# Side-chain swaps in a minibinder against CheW

The target was the purine-binding chemotaxis protein CheW from a Desulfobacteraceae bacterium, and the binder was a 70-residue miniprotein. All structures and binding changes described here came from a computational model of the interface and were not measured.

Target sequence: MNQKAFLIFSIDDLLYALSVMDVKHIIRSVAITPLSDAPDLMTGILNMGGSFIPVIDIRRQFNLSPKALQVSDRFIIADACGYTIAFIADTIEGVVELSREPLFGDLLPADIVSSTLFPDIEKFIVGVSQFNNRTVLIYDINTLFPEEEIRLATEALTTNQIEEPA

Starting design: SRKIKDLSYEELVRLAKEQGIKKPLSEEQFNKIVEENGDEDEVLYKDGNYVFFISYHEGVIKFSQFELKQ

Predicted complex (target, then binder):
Amino acid sequence: MNQKAFLIFSIDDLLYALSVMDVKHIIRSVAITPLSDAPDLMTGILNMGGSFIPVIDIRRQFNLSPKALQVSDRFIIADACGYTIAFIADTIEGVVELSREPLFGDLLPADIVSSTLFPDIEKFIVGVSQFNNRTVLIYDINTLFPEEEIRLATEALTTNQIEEPA
Amino acid sequence: SRKIKDLSYEELVRLAKEQGIKKPLSEEQFNKIVEENGDEDEVLYKDGNYVFFISYHEGVIKFSQFELKQ
């Protein structure tokens, strides 16, 4: 079946999209529990009603500057590579149908080129679209994060190495 | 102070109809969304073949409804 509904979210004023088929929940900002010896891409643990979900650092994956958790941030809970994970977005813009445009040659839209100092953001783009006259980068959650890092983060939860708050 | 639980079912049905949605969410679906997400200001909710996005963030109501096909 052709699934064209996408969740639109922002990080550092850039718009991103994931298929809603891969997104389970959106929740408001809540405290993250740290985990000792966590994998590099893992920020910590989200406790959703007794279910522990690894929080993956999407900013580090994009080689963006670190940002402290804000009250206005949103957690996106998604299925990636057969695992449930969370990551943090600055805003949720909405859910819309998008038409994918393939990338033509090596060129990206000017607003994407001007906002990226490194090629890491353009890696793993599966399509480009428009939302409210802004470029949206479409990703596949199953390729966005290294599967090995997701697996390691999930395995860390099963060893029960959860730190208590100081 | 604008949370999902502060929305009325009538407002969401009106928005759905303005978007041309022929079969808006049922009151039963709305009640489930509020029961599970009432303290949130944005929600993505899946029920059977439908996906709903509802936001009341900063007093702005956004609504989307999609039917998922297998």

The starting design laid its three strands against a largely strand-built face of CheW. Binder E40 formed a salt bridge with target R28, while binder D41 and E42 paired with target R74, to which binder H57 also hydrogen-bonded. On the first strand, L44 packed against target V23 and I26, and K46 hydrogen-bonded to the backbone of target V20, M21 and V23.

On the second strand, F53 covered target I92, G94 and V95. On the third, K62 and S64 bonded to the backbone of target E93 and V95, respectively, and F66 lay across target A5, V95, V96 and E97. Just beyond, L68 rested on target M21. This design served as the first lead, and each variant was built from the lead of the moment.

## 1. D39Y + F53L

Once D39Y + F53L was introduced, the design became a much weaker predicted binder. Loop position 39 only grazed target R28 with either side chain. L53 still covered target G94 and V95 but no longer reached I92, and binder F66 lost target V95 and V96. Leucine may have filled this nonpolar patch less well, although the paired swap left the cause uncertain.

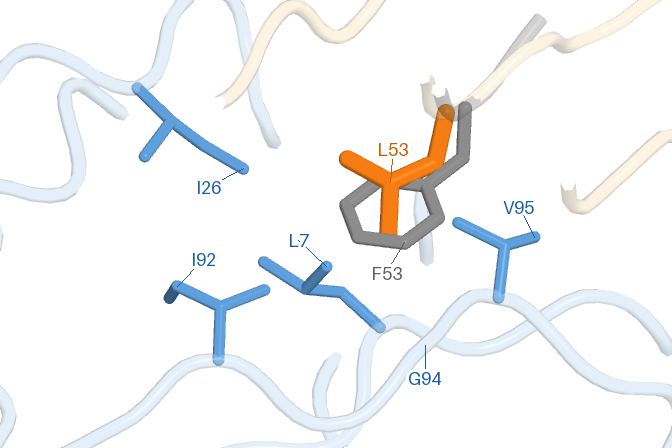
Binder swap F53L, with the old side chain in gray, the new one in orange, and target L7, I26, I92, G94 and V95 in blue. Dashes in these pictures mark polar contacts in a single prediction; the discussion ignores those that don't recur across predictions.

## 2. F53S + F66M

Of the two, the current lead and the F53S + F66M variant, the better predicted binder was the lead, by far. S53 lost target I92, and M66 kept target V95, V96 and E97 but lost A5. Removing both rings probably reduced the nonpolar surface buried between the proteins.

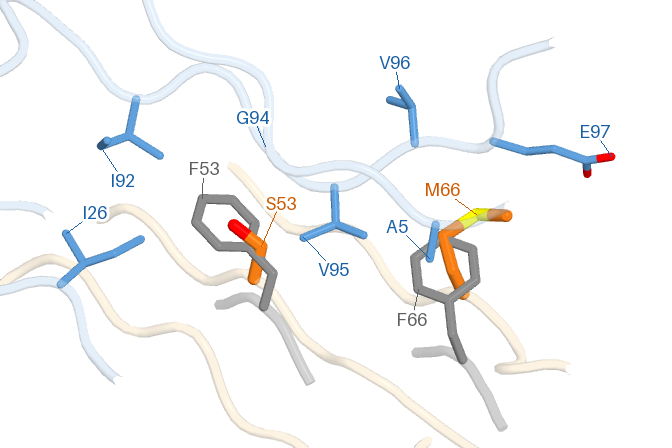
F53S + F66M beside target A5, I26, I92 and G94 through E97.

## 3. E40V + L68K

E40V + L68K, in loops of the binding region, had a roughly neutral influence on predicted binding. V40 gave up the salt bridge with target R28, and K68 only brushed target M21. Either those contacts mattered little, or new packing of binder L44 and V51 on target V20 helped offset their loss. The lead was kept.

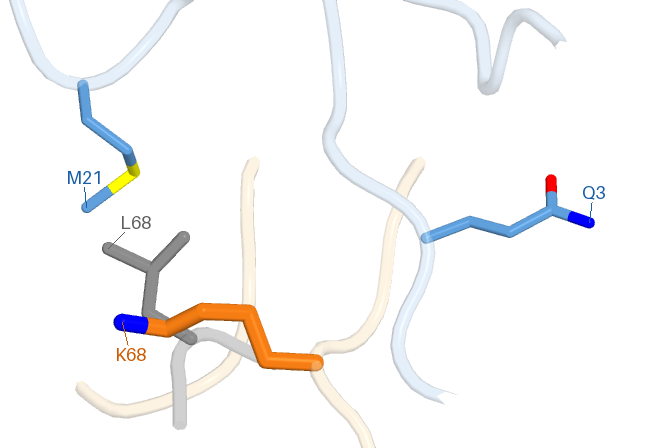
L68K beside target Q3 and M21.

## 4. E42L + F53L

With E42L + F53L in place, the design was expected to bind much more weakly. L42 traded the salt bridge with target R74 for packing on I26, R74 and I92. L53 touched the same target residues as the phenylalanine had, while binder S64 lost its backbone bond to target V95. These contacts did not readily explain so large a drop.

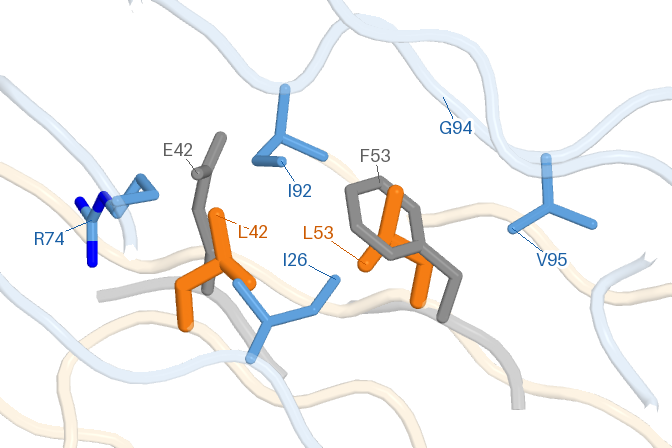
E42L + F53L beside target I26, R74, I92, G94 and V95.

## 5. E42D + F53D

Between the current lead and the E42D + F53D variant, the prediction strongly favored the lead. The variant could not be placed reliably on the target, so its contacts were unknown. D42 retained its charge on a shorter side chain, whereas D53 brought a charge to a position that had faced nonpolar residues. The cost of burying a carboxylate was a plausible cause.

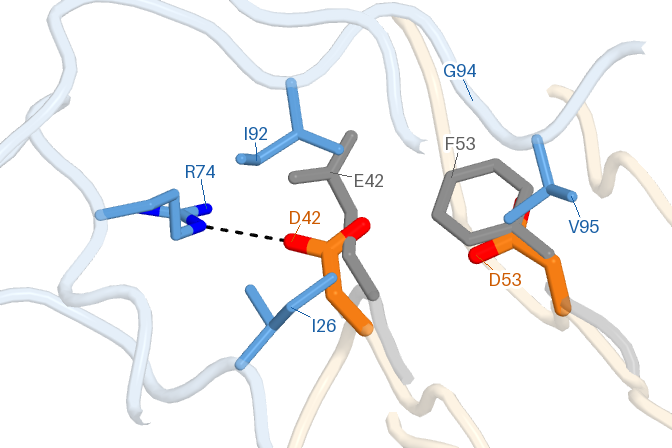
E42D + F53D shown with target I26, R74, I92, G94 and V95.

## 6. K3L + E40Q

K3L + E40Q, in loops of the binder, favored predicted binding to the target. Q40 replaced the salt bridge to target R28 with a hydrogen bond to its backbone and packed on target I27. L3 lightly touched R28, where K3 had made no lasting contact, and binder D41 now packed there too. A neutral amide may have suited this strand edge, though neither swap was tested alone. Both were carried forward in the new lead.

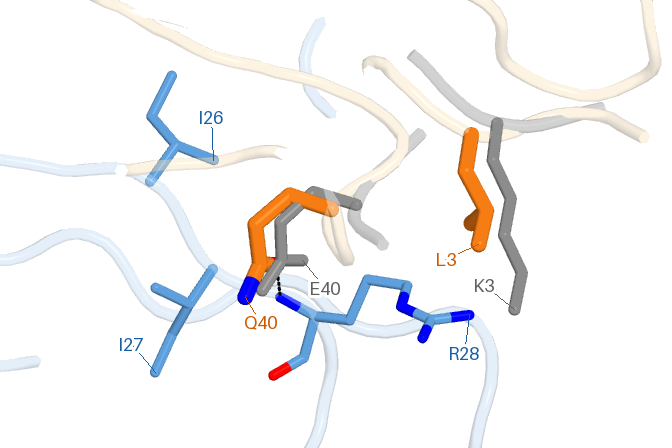
K3L + E40Q beside target I26, I27 and R28.

## 7. E42A + F53L

Once E42A + F53L was introduced, the design became a far weaker binder in the model. A42 lost the salt bridge and scarcely reached target I26 and R74, while L53 exchanged target I26 for L7. Binder H57 lost its bond to target R74, despite new contacts nearby. F53L had now accompanied large losses with different partners, which suggested that leucine was a poor substitute for the ring.

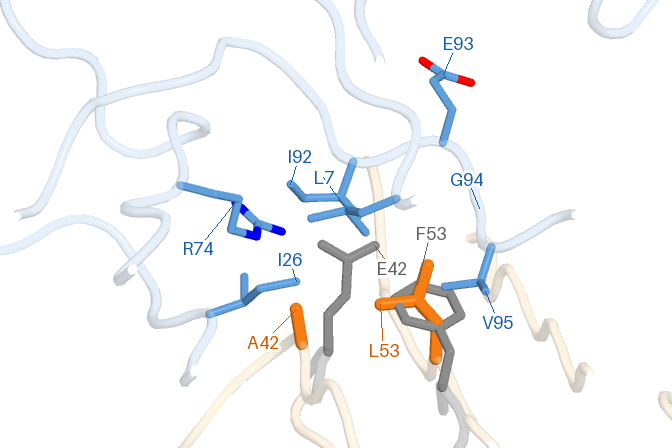
E42A + F53L beside target L7, I26, R74 and I92 through V95.

## 8. L68I + K69N

Of the current lead and the L68I + K69N variant, neither was clearly the better predicted binder. I68 packed on target M21 as leucine had, and position 69 stayed clear of the target. The conservative swap apparently preserved what this end of the binder contributed. Neither change was adopted here.

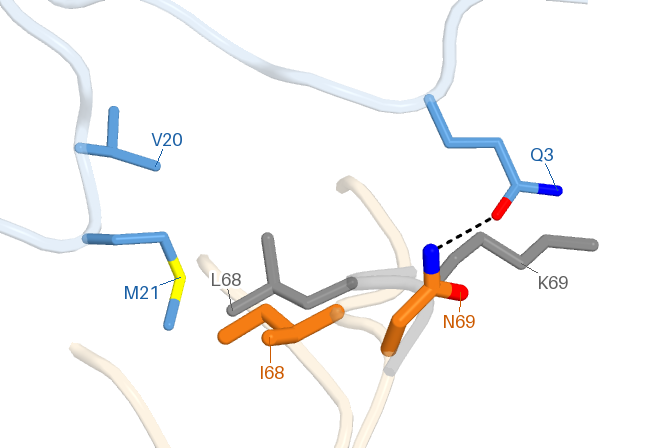
L68I + K69N beside target Q3, V20 and M21.

## 9. L44I + F53W

L44I + F53W, within the binder's sheet, disfavored modelled binding. I44 kept target V20, V23 and I26 and added H25. W53 still covered target I92, G94 and V95 but lost I26, while binder F66 and L68 lost target A5 and M21, respectively. The larger ring or the branched isoleucine may have shifted how the sheet sat.

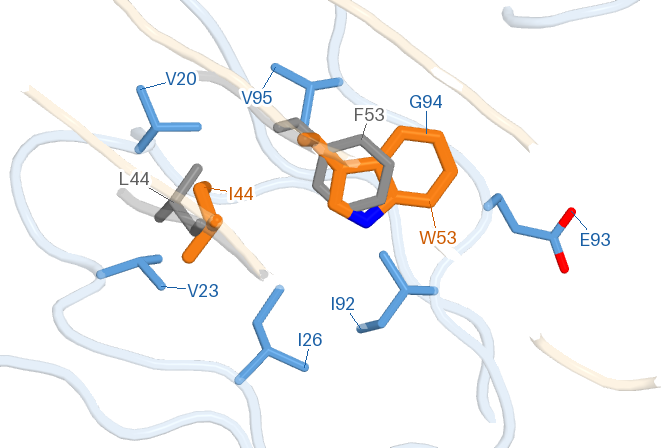
L44I + F53W beside target V20, V23, I26 and I92 through V95.

## 10. E42H + K69N

With E42H + K69N introduced, the design became a tighter predicted binder. H42 gave up the salt bridge with target R74 and packed on target I26 and I92, while N69 skimmed target M1, N2 and K4. Binder L3 settled onto target R28 and K62 regained its backbone bond to target E93, although H57 lost its bond to target R74.

Because K69N had changed little alongside L68I, histidine was the likelier source of the gain. Its compact ring could plausibly cover the isoleucines while leaving a polar edge toward water. This variant became the current lead, carrying both swaps.

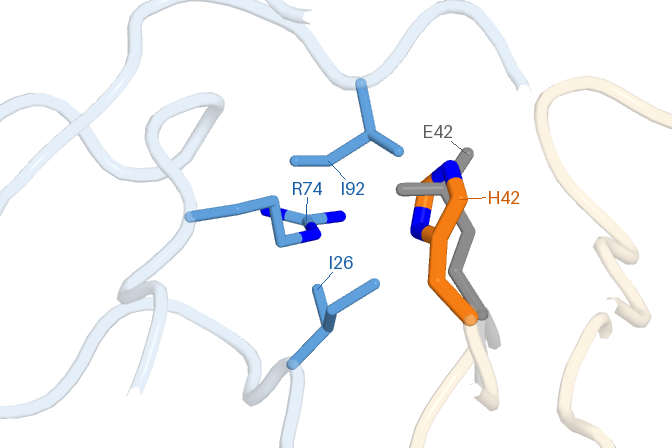
E42H beside target I26, R74 and I92.

## 11. H42F + F66D

Set against the H42F + F66D variant, the current lead was by far the better predicted binder. No dependable arrangement of the complex emerged. F42 removed the ring's polarity, and D66 placed an acid where phenylalanine had packed against target valines and E97. Charge repulsion from E97 was one possible cause, but the swaps could not be separated.

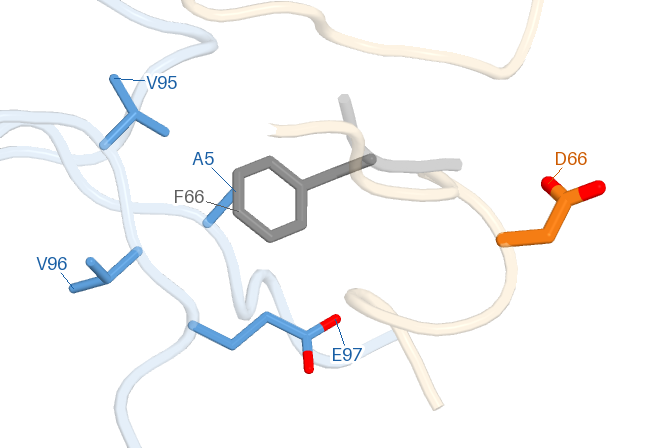
F66D, with the variant laid onto the earlier design's pose, beside target A5, V95, V96 and E97.

## 12. H42W + S64M

H42W + S64M, within the binding region, strongly disfavored predicted binding. W42 kept target I26 and I92 and added R74, but binder F53 lost target I92. M64, lacking a hydroxyl, lost the backbone bond to target V95, and binder K62 lost its bond to target E93. The added bulk may have disturbed the close fit along this target strand.

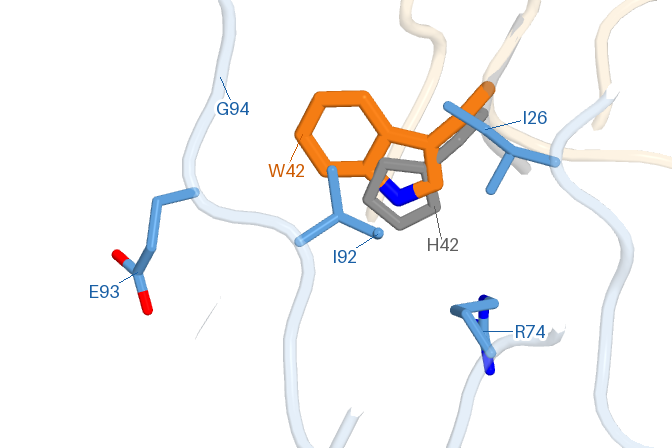
H42W beside target I26, R74, I92, E93 and G94.

## 13. N37F + L68I

Once N37F + L68I was introduced, the design became neither a tighter nor a weaker predicted binder. F37, on the second helix, packed on target H25, which asparagine had only grazed. I68 likewise firmed up a faint contact with target M21. These peripheral contacts apparently added little, and the lead stood.

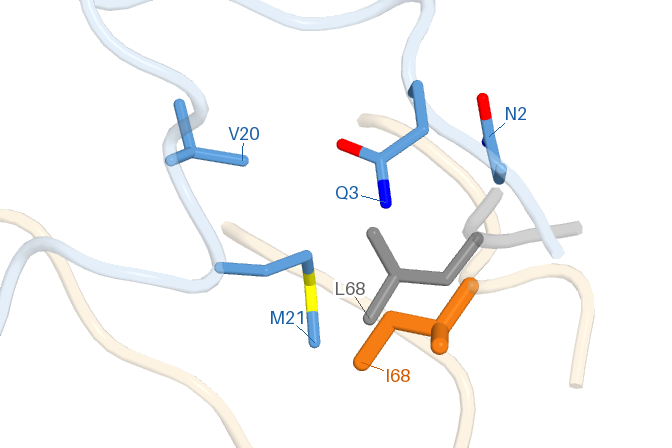
L68I beside target N2, Q3, V20 and M21.

## 14. S26T + L68I

Of the two, the current lead and the S26T + L68I variant, neither was expected to bind appreciably better. Binder loop position 26 did not engage the target with either side chain, and I68 again packed on target M21 without evident benefit.

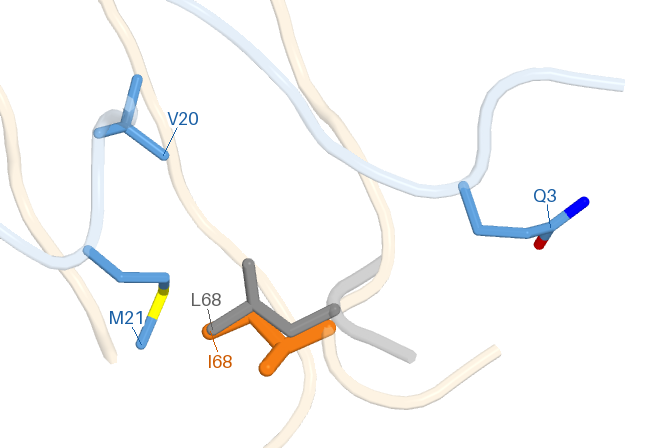
L68I beside target Q3, V20 and M21.

## 15. E11D + L68I

E11D + L68I had a neutral influence on computed binding. Position 11, on the binder's first helix, kept its charge and remained out of contact with the target. I68 made its familiar contact with target M21, and the lead was unchanged.

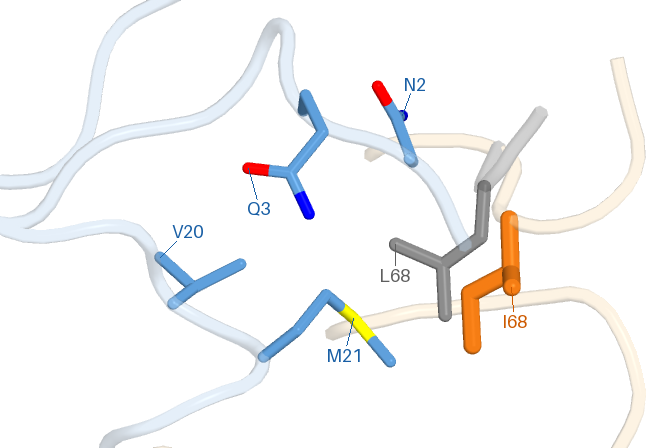
L68I near target N2, Q3, V20 and M21.

## 16. L15E + N37F

With L15E + N37F in place, predicted binding stayed about the same. Position 15, also on the first helix, made no persistent target contact before or after. F37 again packed on target H25, and binder H42 reached target R74, while binder K46 lost its bond to target M21. Neither swap was kept.

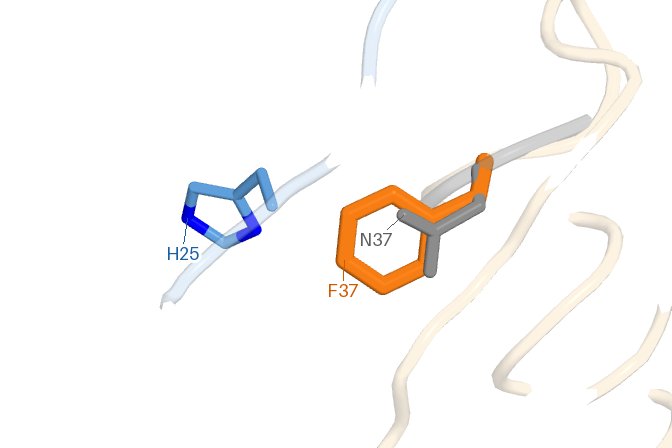
N37F beside target H25.

## 17. F66S + L68I

Between the current lead and the F66S + L68I variant, the prediction showed no clear preference. S66 gave up target A5, V95 and V96 but stayed against E97 and hydrogen-bonded to it, while I68 packed on target M21. The ring at 66 therefore seemed replaceable here, perhaps because the new bond compensated. In hindsight, this pointed toward F53S as the costlier swap in variant 2. The lead was retained.

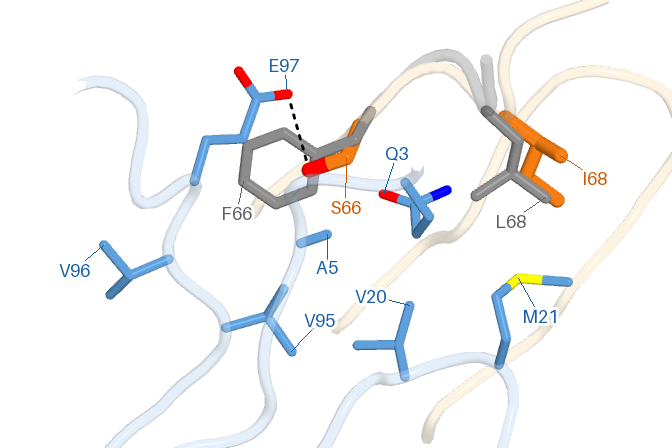
F66S + L68I beside target Q3, A5, V20, M21, V95, V96 and E97.

## 18. L3E + K46V

L3E + K46V, within the binding region, disfavored predicted binding. E3 kept its packing on target R28 and added a salt bridge. V46, however, lost the hydrogen bonds to the backbone of target V20, M21 and V23, and made no stable contact instead. Lysine's long reach and amino group suit a cluster of backbone carbonyls, so its removal was the likelier cause.

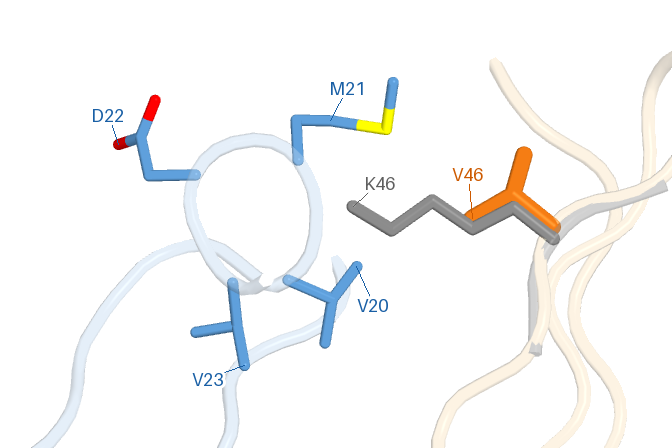
K46V beside target V20, M21, D22 and V23.

## What this target wants from a binder

The best design overall was variant 10, carrying K3L + E40Q + E42H + K69N. It was predicted to bind far better than the starting design, with a confidently modelled interface.

Final design: SRLIKDLSYEELVRLAKEQGIKKPLSEEQFNKIVEENGDQDHVLYKDGNYVFFISYHEGVIKFSQFELNQ

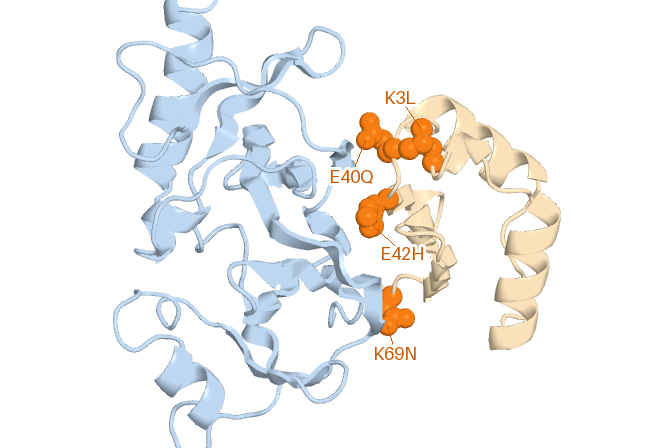
The final complex, with the target in pale blue, the binder in pale orange, and side chains that differ from the start as orange spheres.

The predictions favored a nonpolar center, with binder F53 over target I92, G94 and V95, the compact H42 ring against target I26 and I92, and L44 and V51 near target V20. Around it, they favored side chains that hydrogen-bonded to the target's backbone: Q40 to R28, K46 to V20, M21 and V23, K62 to E93, and S64 to V95. Binder D41 kept a salt bridge with target R74, and L3 packed on target R28, but the original salt bridges from positions 40 and 42 appeared dispensable.

Binder position 66 accepted phenylalanine or, alongside L68I, serine. Extra packing from positions 37 and 68 brought no clear predicted gain. Since swaps always came in pairs, the warnings remained inferences. The predictions argued most consistently against replacing F53, whether with a smaller, larger or charged residue, and more tentatively against bigger rings at 42, an acid at 66, and losing the backbone-binding side chains at 46 and 64.